# Redesigning a nanobody against the gamma subunit of dissimilatory sulfite reductase

The target was the gamma subunit of dissimilatory-type sulfite reductase, a small protein of microbial sulfur metabolism.

Target sequence: MAVVEFQGSSFEVDEDGFLQKFEDWTPLWVDFVKESEGIKEISEDHQKVIDFLQDYYKKNGIAPMVRILSKVTGFKLKQIYELFPSGPGKGACKMAGLPKPTGCV

Starting nanobody: QVQLVESGGGLVQAGGSLRLSCAASGFTVRGYIMAWFRRAPGKEREFVAAILSRSGTTFYTDSVKGRFTISRDHAKNTVSLQMNSLRPEDTAVYYCATLRYGNEYGYWGQGTRVTVSA

Here is the predicted structure of the unmutated complex.
Amino acid sequence: MAVVEFQGSSFEVDEDGFLQKFEDWTPLWVDFVKESEGIKEISEDHQKVIDFLQDYYKKNGIAPMVRILSKVTGFKLKQIYELFPSGPGKGACKMAGLPKPTGCV
Amino acid sequence: QVQLVESGGGLVQAGGSLRLSCAASGFTVRGYIMAWFRRAPGKEREFVAAILSRSGTTFYTDSVKGRFTISRDHAKNTVSLQMNSLRPEDTAVYYCATLRYGNEYGYWGQGTRVTVSA
């Protein structure tokens, strides 16, 4: 367990940098992950993916499989990597505040 | 128990508009991801649009962005697809669907046919 300090806020993270508690997520967490991923700007498409991941997790308690992410959003895997260079797991799921995924990667 | 019934399909000339409607029974559309899919002759069913249950965030396949709008009406328990600037390649049977969280299983309507003439 580690603590990340960013712009006056603290986030508890696991050894891979994922949030320990989804409930600690704020929009500031998005800015932190954006900088660590080298993403210049959070687009509408980034936010839509985050919205889906959070809605899914709140209902099911787990991250969605990539196939489900694609089926709901209409984004192909290549488009997901264009939005999130580290992919659906280390990129998108992390930015959405989901725990380290067991089925999403 | 769960039922989805599409309506509003028909024949329209290219450049025209149609509004599809999907009436839901057995559940409240507010609580579920609602989507539209379509199947063109000789092709597999493809994603058209979706609207998220909580945020109301919408998603569209690239070929319909800016032309189609998905929306829902909580009072009528319906989801709609406003289709503007229609093209012949939009010709298909359009299906309303509910995408259930936690499994791949979804409920589907029987579809409504849209034909766009040149």
């Amino acid at each position: 367990m580690a603590v990340v300090e960013f712009q006056g806020s603290s986030f508890e993270v696991d050894e891979d940098g994922f949030l320990q508690k989804f409930e600690d997520w704020t929009p500031l967490w998005v800015d932190f992950v954006k900088e660590s991923e080298g993403i210049k700007e959070i687009s509408e498409d980034h936010q839509k993916v985050i919205d889906f991941l959070q809605d899914y997790y709140k209902k099911n308690g787990i991250a969605p499989m990539v196939r489900i992410l694609s089926k709901v959003t209409g984004f192909k895997l290549k488009q997901i990597y264009e939005l999130f260079p580290s992919g659906p797991g280390k990129g998108a799921c992390k930015m959405a505040g989901l725990p380290k995924p067991t089925g999403c990667v | 128990q769960v039922q989805l019934v599409e309506s509003g399909g028909g024949l329209v000339q290219a450049g025209g508009s149609l509004r599809l409607s999907c009436a839901a029974s057995g559940f409240t559309v507010r609580g579920y991801i609602m989507a539209w899919f379509r199947r063109a002759p000789g092709k597999e069913r493809e994603f058209v649009a979706a609207i998220l249950s909580r945020s109301g965030t919408t998603f569209y396949t690239d070929s319909v962005k800016g032309r189609f709008t998905i929306s829902r009406d909580h009072a009528k328990n319906t989801v709609s697809l406003q289709m503007n600037s229609l093209r012949p390649e939009d010709t298909a049977v359009y299906y309303c669907a509910t995408l259930r969280y936690g499994n791949e299983y979804g409920y589907w309507g029987q579809g409504t046919r849209v034909t766009v003439s040149a």

All structures here, and all effects on binding, were estimated by computer rather than measured. Residues are numbered sequentially along each chain, not by an antibody scheme.

The site on the target was mostly helical. One stretch presented the acids D45, D51 and D55, the lysines K48, K58 and K59, the polar N60, and the largely nonpolar V49, F52 and Y56. Another supplied I68, K71, V72 and T73, followed by G74 and F75 in a loop and Q79 in a helix.

In the starting binder, CDR2 lay against target K48, D51, F52 and D55 and extended to T73 and F75. Binder I33 in CDR1 touched target F52 and V72, while framework F47 covered target V72 to G74. CDR3 met target Y56 and K59. Each step altered the best design so far, called the incumbent, and was compared with it.

## Step 1: T58→Y

Binder T58, in CDR2, hydrogen-bonded to target K48 through its backbone. Tyrosine there was predicted to be deleterious, and the starting design remained the incumbent. The variant could not be placed reliably on the target, so its contacts were unknown. A backbone bond needs no particular side chain, but a bulky ring may have disturbed the fit around it.

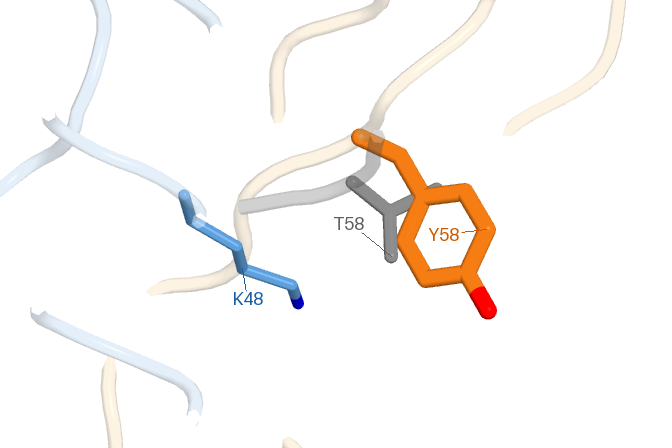
Binder T58→Y beside target K48, with the old side chain in gray, the new one in orange and the target in blue. Dashes in these pictures mark polar contacts in a single prediction; the description keeps to bonds found in a majority of the models.

## Step 2: Y101→H and E104→A

In the binder's CDR3, Y101 rested against target K59 and E104 grazed target I68. Changing both gave a predicted loss, and neither change was kept. No dependable bound arrangement emerged. Either the smaller ring or the missing negative charge could have been responsible.

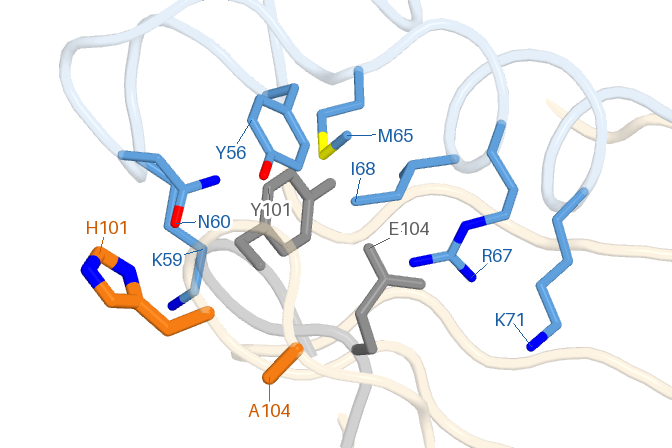
Binder Y101→H and E104→A, with target residues including Y56, K59, I68 and K71.

## Step 3: E104→D

Binder E104, with its marginal contact to target I68, was shortened by one methylene group. Computed binding went up, and D104 entered the incumbent. The aspartate formed salt bridges with target R67 and K71 and also lay against K71. The shorter, less flexible side chain probably held its charge in a better position for these basic residues.

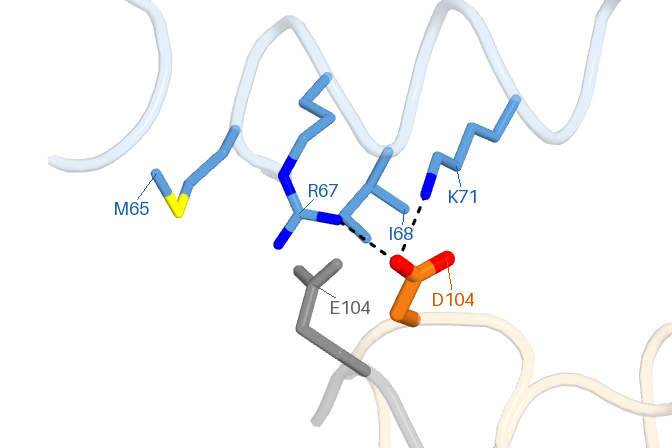
Binder E104→D among target M65, R67, I68 and K71.

## Step 4: F59→T

The ring of binder F59, in CDR2, sat against target K48, F52 and T73. Threonine brought a large predicted loss, and F59 stayed. The variant's position on the target was uncertain. A small polar residue presumably could not cover the nonpolar surface that the ring had spanned.

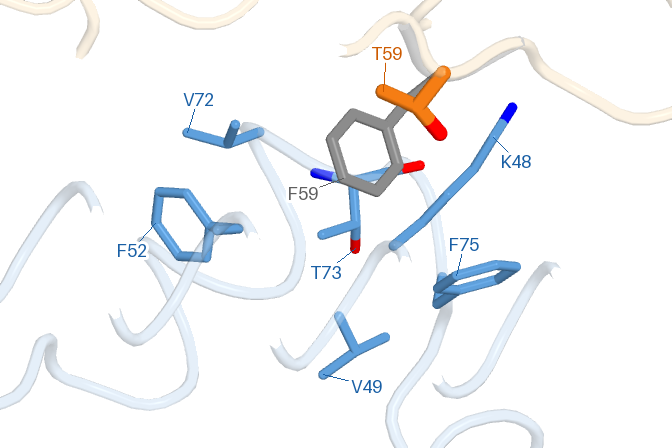
Binder F59→T, overlaid on the earlier design's pose, near target K48, F52, T73 and F75.

## Step 5: S55→N

Binder S55, in CDR2, hydrogen-bonded to target D55 through both backbone and side chain. The asparagine variant was expected to be a much weaker binder and was discarded. It yielded no trustworthy complex to inspect. Although asparagine is also polar, its longer side chain may have fitted this part of the loop poorly.

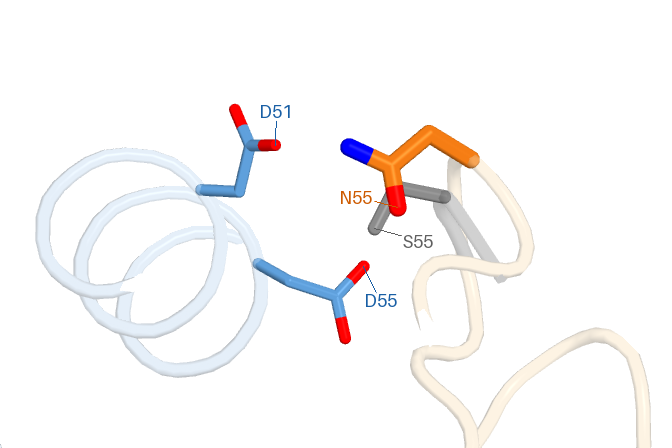
Binder S55→N near target D51 and D55.

## Step 6: L99→F and G102→D

In CDR3, binder L99 touched target I68, and the backbone of binder G102 hydrogen-bonded to target Y56. The pair of changes was computed to be favorable, and both were carried forward.

F99 reached target V72 as well as I68, whereas D102 made no lasting contact. Elsewhere, binder K65 gained a salt bridge to target D45 and binder Y101 settled against target Y56, while binder I33 lost target F52. Wider hydrophobic coverage by the ring was a plausible reason, though this step alone could not separate the two changes.

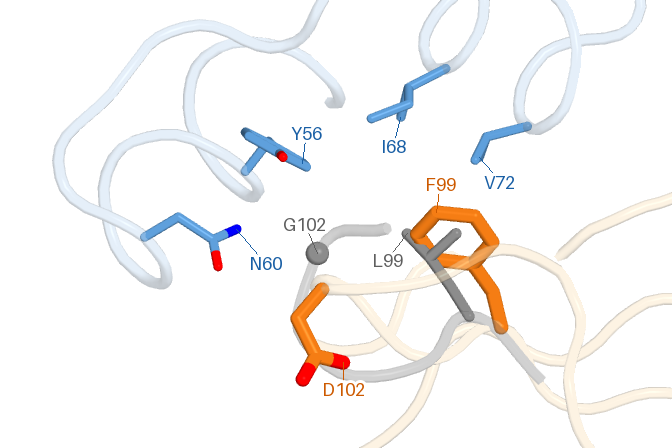
Binder L99→F and G102→D with target Y56, N60, I68 and V72.

## Step 7: N103→T and Y105→E

Binder N103 had no consistent partner on the target, and its CDR3 neighbor Y105 only brushed target K71 and V72. With both replaced, computed binding went down sharply, and the incumbent stood. The variant found no reliable placement, and the sparse original contacts did not explain so large an effect. One or both residues may have supported the shape of the loop.

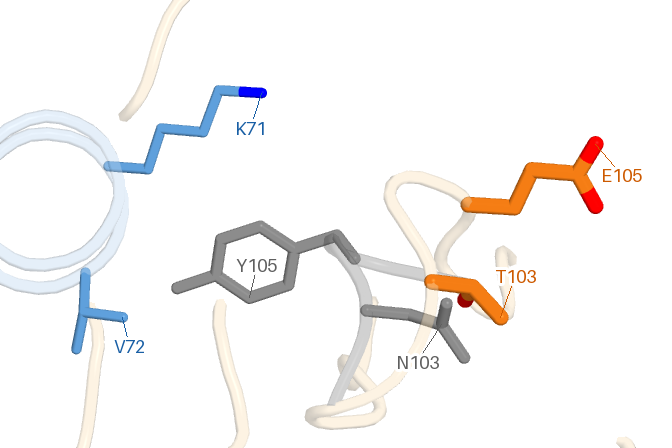
Binder N103→T and Y105→E, overlaid on the earlier design's pose, beside target K71 and V72.

## Step 8: F59→L

Binder F59 now contacted target K48, F52, T73 and F75. Leucine was predicted to be strongly deleterious and was not adopted. Its contacts could not be assigned with confidence. Since leucine is also hydrophobic, the result suggested that the size or flatness of the ring mattered too.

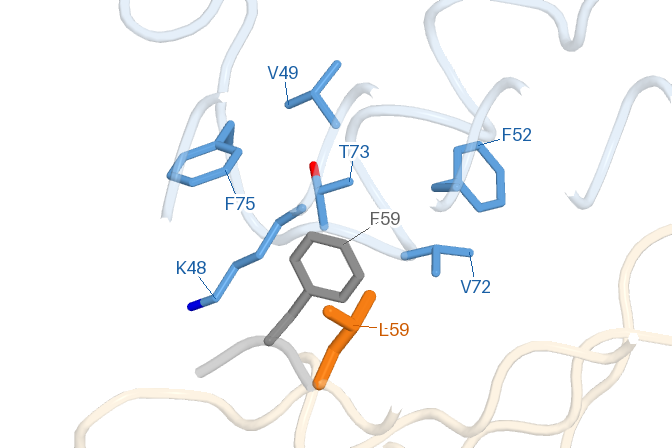
Binder F59→L amid target K48, V49, F52, V72, T73 and F75.

## Step 9: Y105→M

Binder Y105, in light contact with target K71 and V72, was now changed alone. The result was a large predicted loss, so tyrosine was retained. The modelled complex was too uncertain to interpret. Position 105 appeared to matter more than its contacts implied, perhaps because the ring braced CDR3.

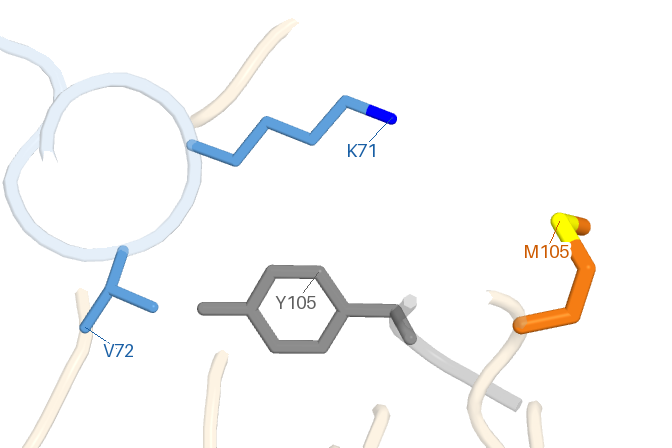
Binder Y105→M, overlaid on the earlier design's pose, with target K71 and V72.

## Step 10: G106→F

Binder G106, in CDR3, made no persistent contact with the target. Phenylalanine produced a large predicted gain and joined the incumbent.

The new ring lay on target K71 and V72. Binder I33 regained target F52, binder F99 reached target Y56, and binder Y101 hydrogen-bonded to target D55, although binder G31 lost its backbone bond to target K59. The ring probably covered unused nonpolar surface, which a lysine's hydrocarbon stem can offer just as a valine does. Replacing glycine may also have steadied the loop.

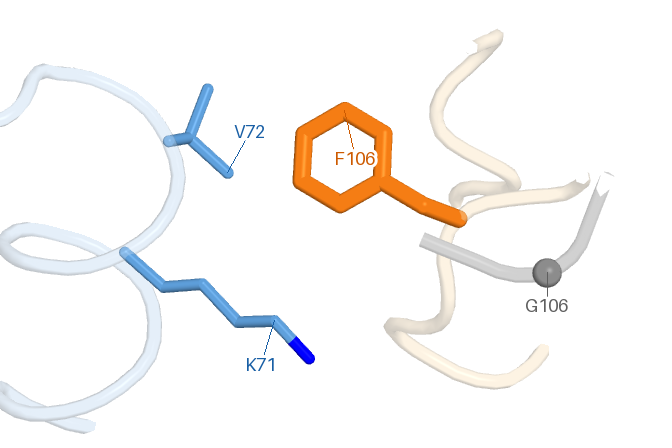
Binder G106→F next to target K71 and V72.

## Step 11: S55→R and F59→Q

In CDR2, binder S55 by now only skimmed target D51, while binder F59 rested on target K48, T73 and F75. The double change was computed to be highly unfavorable and was dropped.

R55 nevertheless formed a salt bridge with target D51. Q59 hydrogen-bonded to target K48 and the backbone of T73, and touched F75. However, binder L52 traded target D51 and F52 for K48 and V72, and binder T57 lost its hydrogen bond to target D51. Polar groups must shed water to pair, and the new bonds likely did not repay the lost packing. Neither change could be blamed alone.

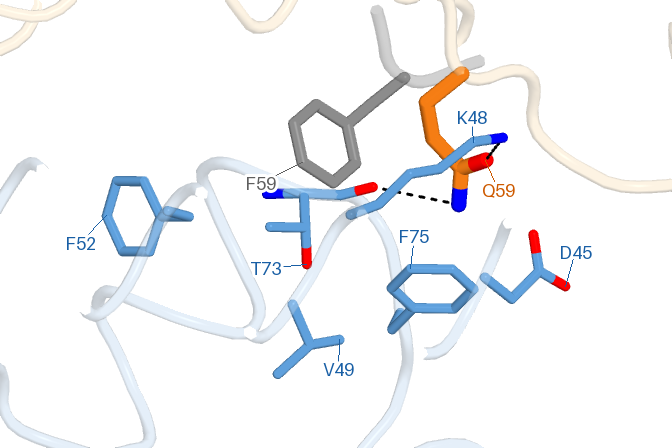
Binder F59→Q with target D45, K48, V49, F52, T73 and F75.

## Step 12: D102→P

Binder D102, in CDR3, had no stable target contact. The proline variant was expected to be a weaker binder, and aspartate stayed. Proline did not engage the target either, but other contacts shifted. Binder F99 lost target Y56 and binder Y101 lost target D55 while gaining packing on N60, and binder S55 recovered its bonds to target D55. Proline's constrained backbone may have moved the CDR3 rings out of position.

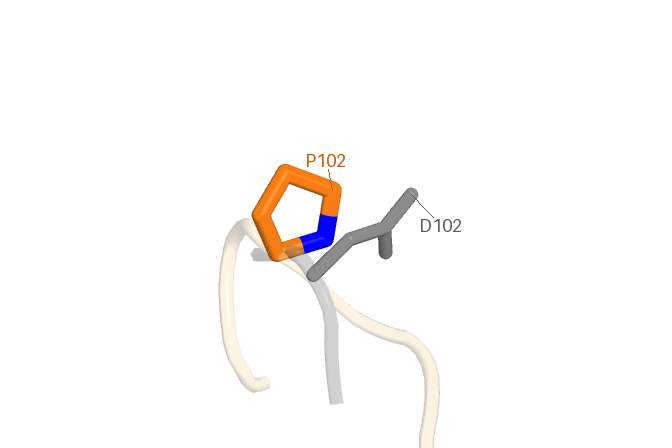
Binder D102→P, with no target residue near enough to be drawn.

## Step 13: F59→N

Binder F59 still lay against target K48, T73 and F75. With asparagine, computed binding fell steeply, and the incumbent was unchanged. No convincing bound pose was found. Like threonine and leucine, asparagine lacked the broad aromatic face that this patch seemed to favor.

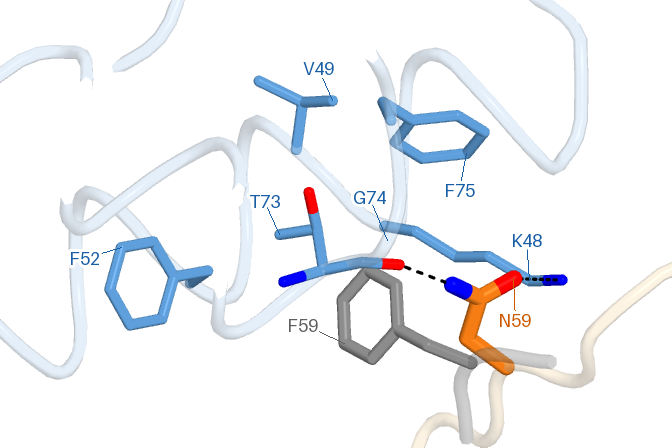
Binder F59→N near target K48, V49, F52, T73, G74 and F75.

## Step 14: Y101→N

Binder Y101, in CDR3, touched target D55, Y56 and K59, hydrogen-bonding to D55 through its side chain and to target N60 through its backbone. Asparagine was predicted to be deleterious and was set aside. N101 touched only target K59, and binder F99 and D104 both stopped packing against target Y56. Tyrosine's long ring and terminal hydroxyl probably served both to reach along the helix and to seat the rest of the loop.

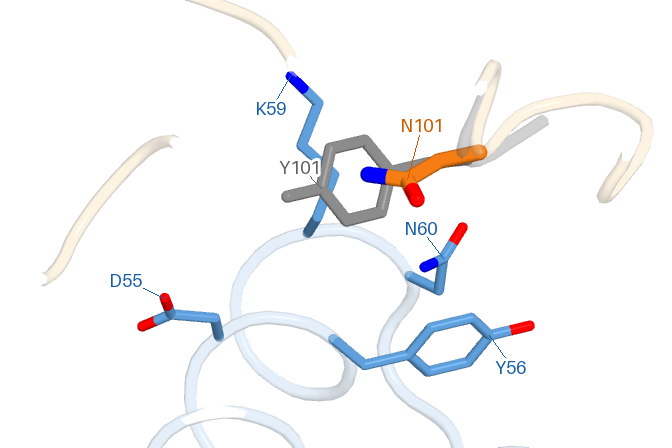
Binder Y101→N beside target D55, Y56, K59 and N60.

## Step 15: F99→L

Binder F99 spanned target Y56, I68 and V72, and this change restored the original leucine while leaving binder D102 in place. A large predicted loss followed, and F99 was kept. Leucine reached only target I68, and binder Y101 lost its hydrogen bonds to target D55 and N60. Unlike step 6, this isolated position 99. At least in this incumbent, the ring mattered, likely because it bridged the site's two helical stretches.

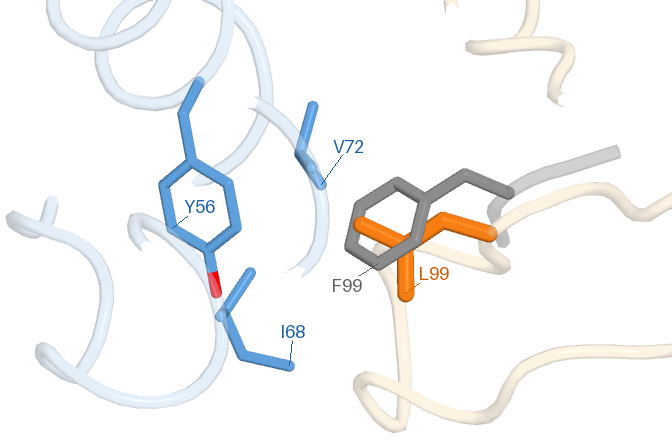
Binder F99→L with target Y56, I68 and V72.

## Step 16: T58→W

Binder T58 still met target K48 through a backbone hydrogen bond. Tryptophan was computed to be very unfavorable, so threonine remained. W58 kept that bond and added packing against the same lysine, while binder S53 gained a hydrogen bond to target K59. These contacts did not explain the outcome. As with tyrosine, a large ring may have strained CDR2.

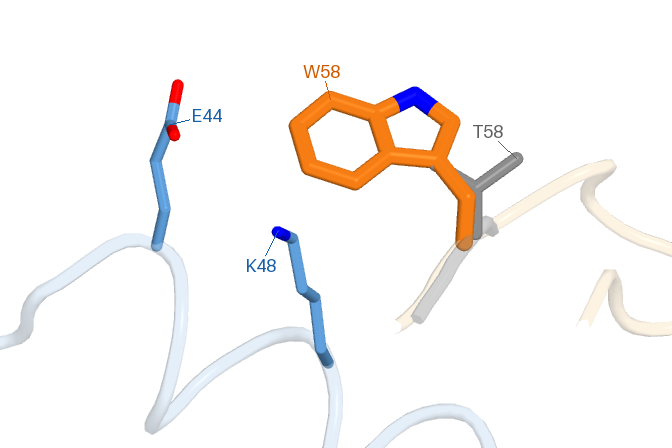
Binder T58→W near target E44 and K48.

## Step 17: S55→T

Binder S55, in glancing contact with target D51, gained a methyl group. The change was predicted to be beneficial and was adopted. T55 itself held no regular contact with the target, but binder D104 gained a backbone hydrogen bond to target K71. The local contacts offered no explanation. A compact, branched residue that kept the hydroxyl may have supported the loop in a way asparagine could not.

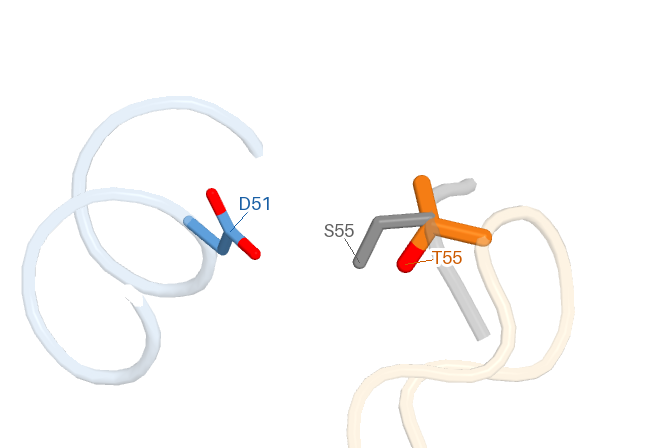
Binder S55→T beside target D51.

## The best design

The design from step 17 was the best overall and was expected to be a much stronger binder than the starting nanobody. It carried S55→T, L99→F, G102→D, E104→D and G106→F, and its interface was predicted with confidence.

Final sequence: QVQLVESGGGLVQAGGSLRLSCAASGFTVRGYIMAWFRRAPGKEREFVAAILSRTGTTFYTDSVKGRFTISRDHAKNTVSLQMNSLRPEDTAVYYCATFRYDNDYFYWGQGTRVTVSA

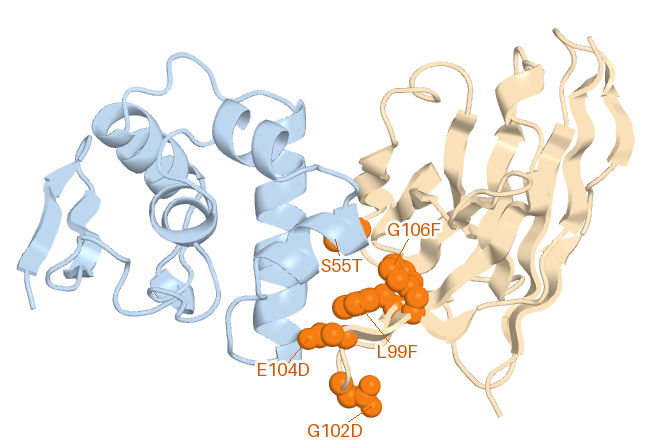
The whole final complex, with the target in pale blue, the binder in pale orange and the side chains that differ from the start as orange spheres.

## What this target wants from a binder

The predictions favored aromatic rings on the nonpolar surfaces among the target's charges. Binder F59 covered target K48, T73 and F75, binder F99 joined target Y56, I68 and V72, and binder F106 lay on target K71 and V72. Binder Y101 combined packing along target D55, Y56 and K59 with hydrogen bonding.

A short acid was preferred at binder position 104. Its salt bridges from step 3 were absent in the final model, where it hydrogen-bonded to target Y56 and, through its backbone, to K71. Threonine did best of the residues tried at binder positions 55 and 58. Binder I33, F47 and L52 added hydrophobic packing, and binder R54, T57 and K65 paired with target D55, D51 and D45 respectively, but these positions were never varied.

On the binder, the predictions argued against smaller residues at 59, 99 and 101, bulky rings at 58, asparagine at 55 and proline at 102. They also favored keeping tyrosine at 105, even though it touched the target only lightly.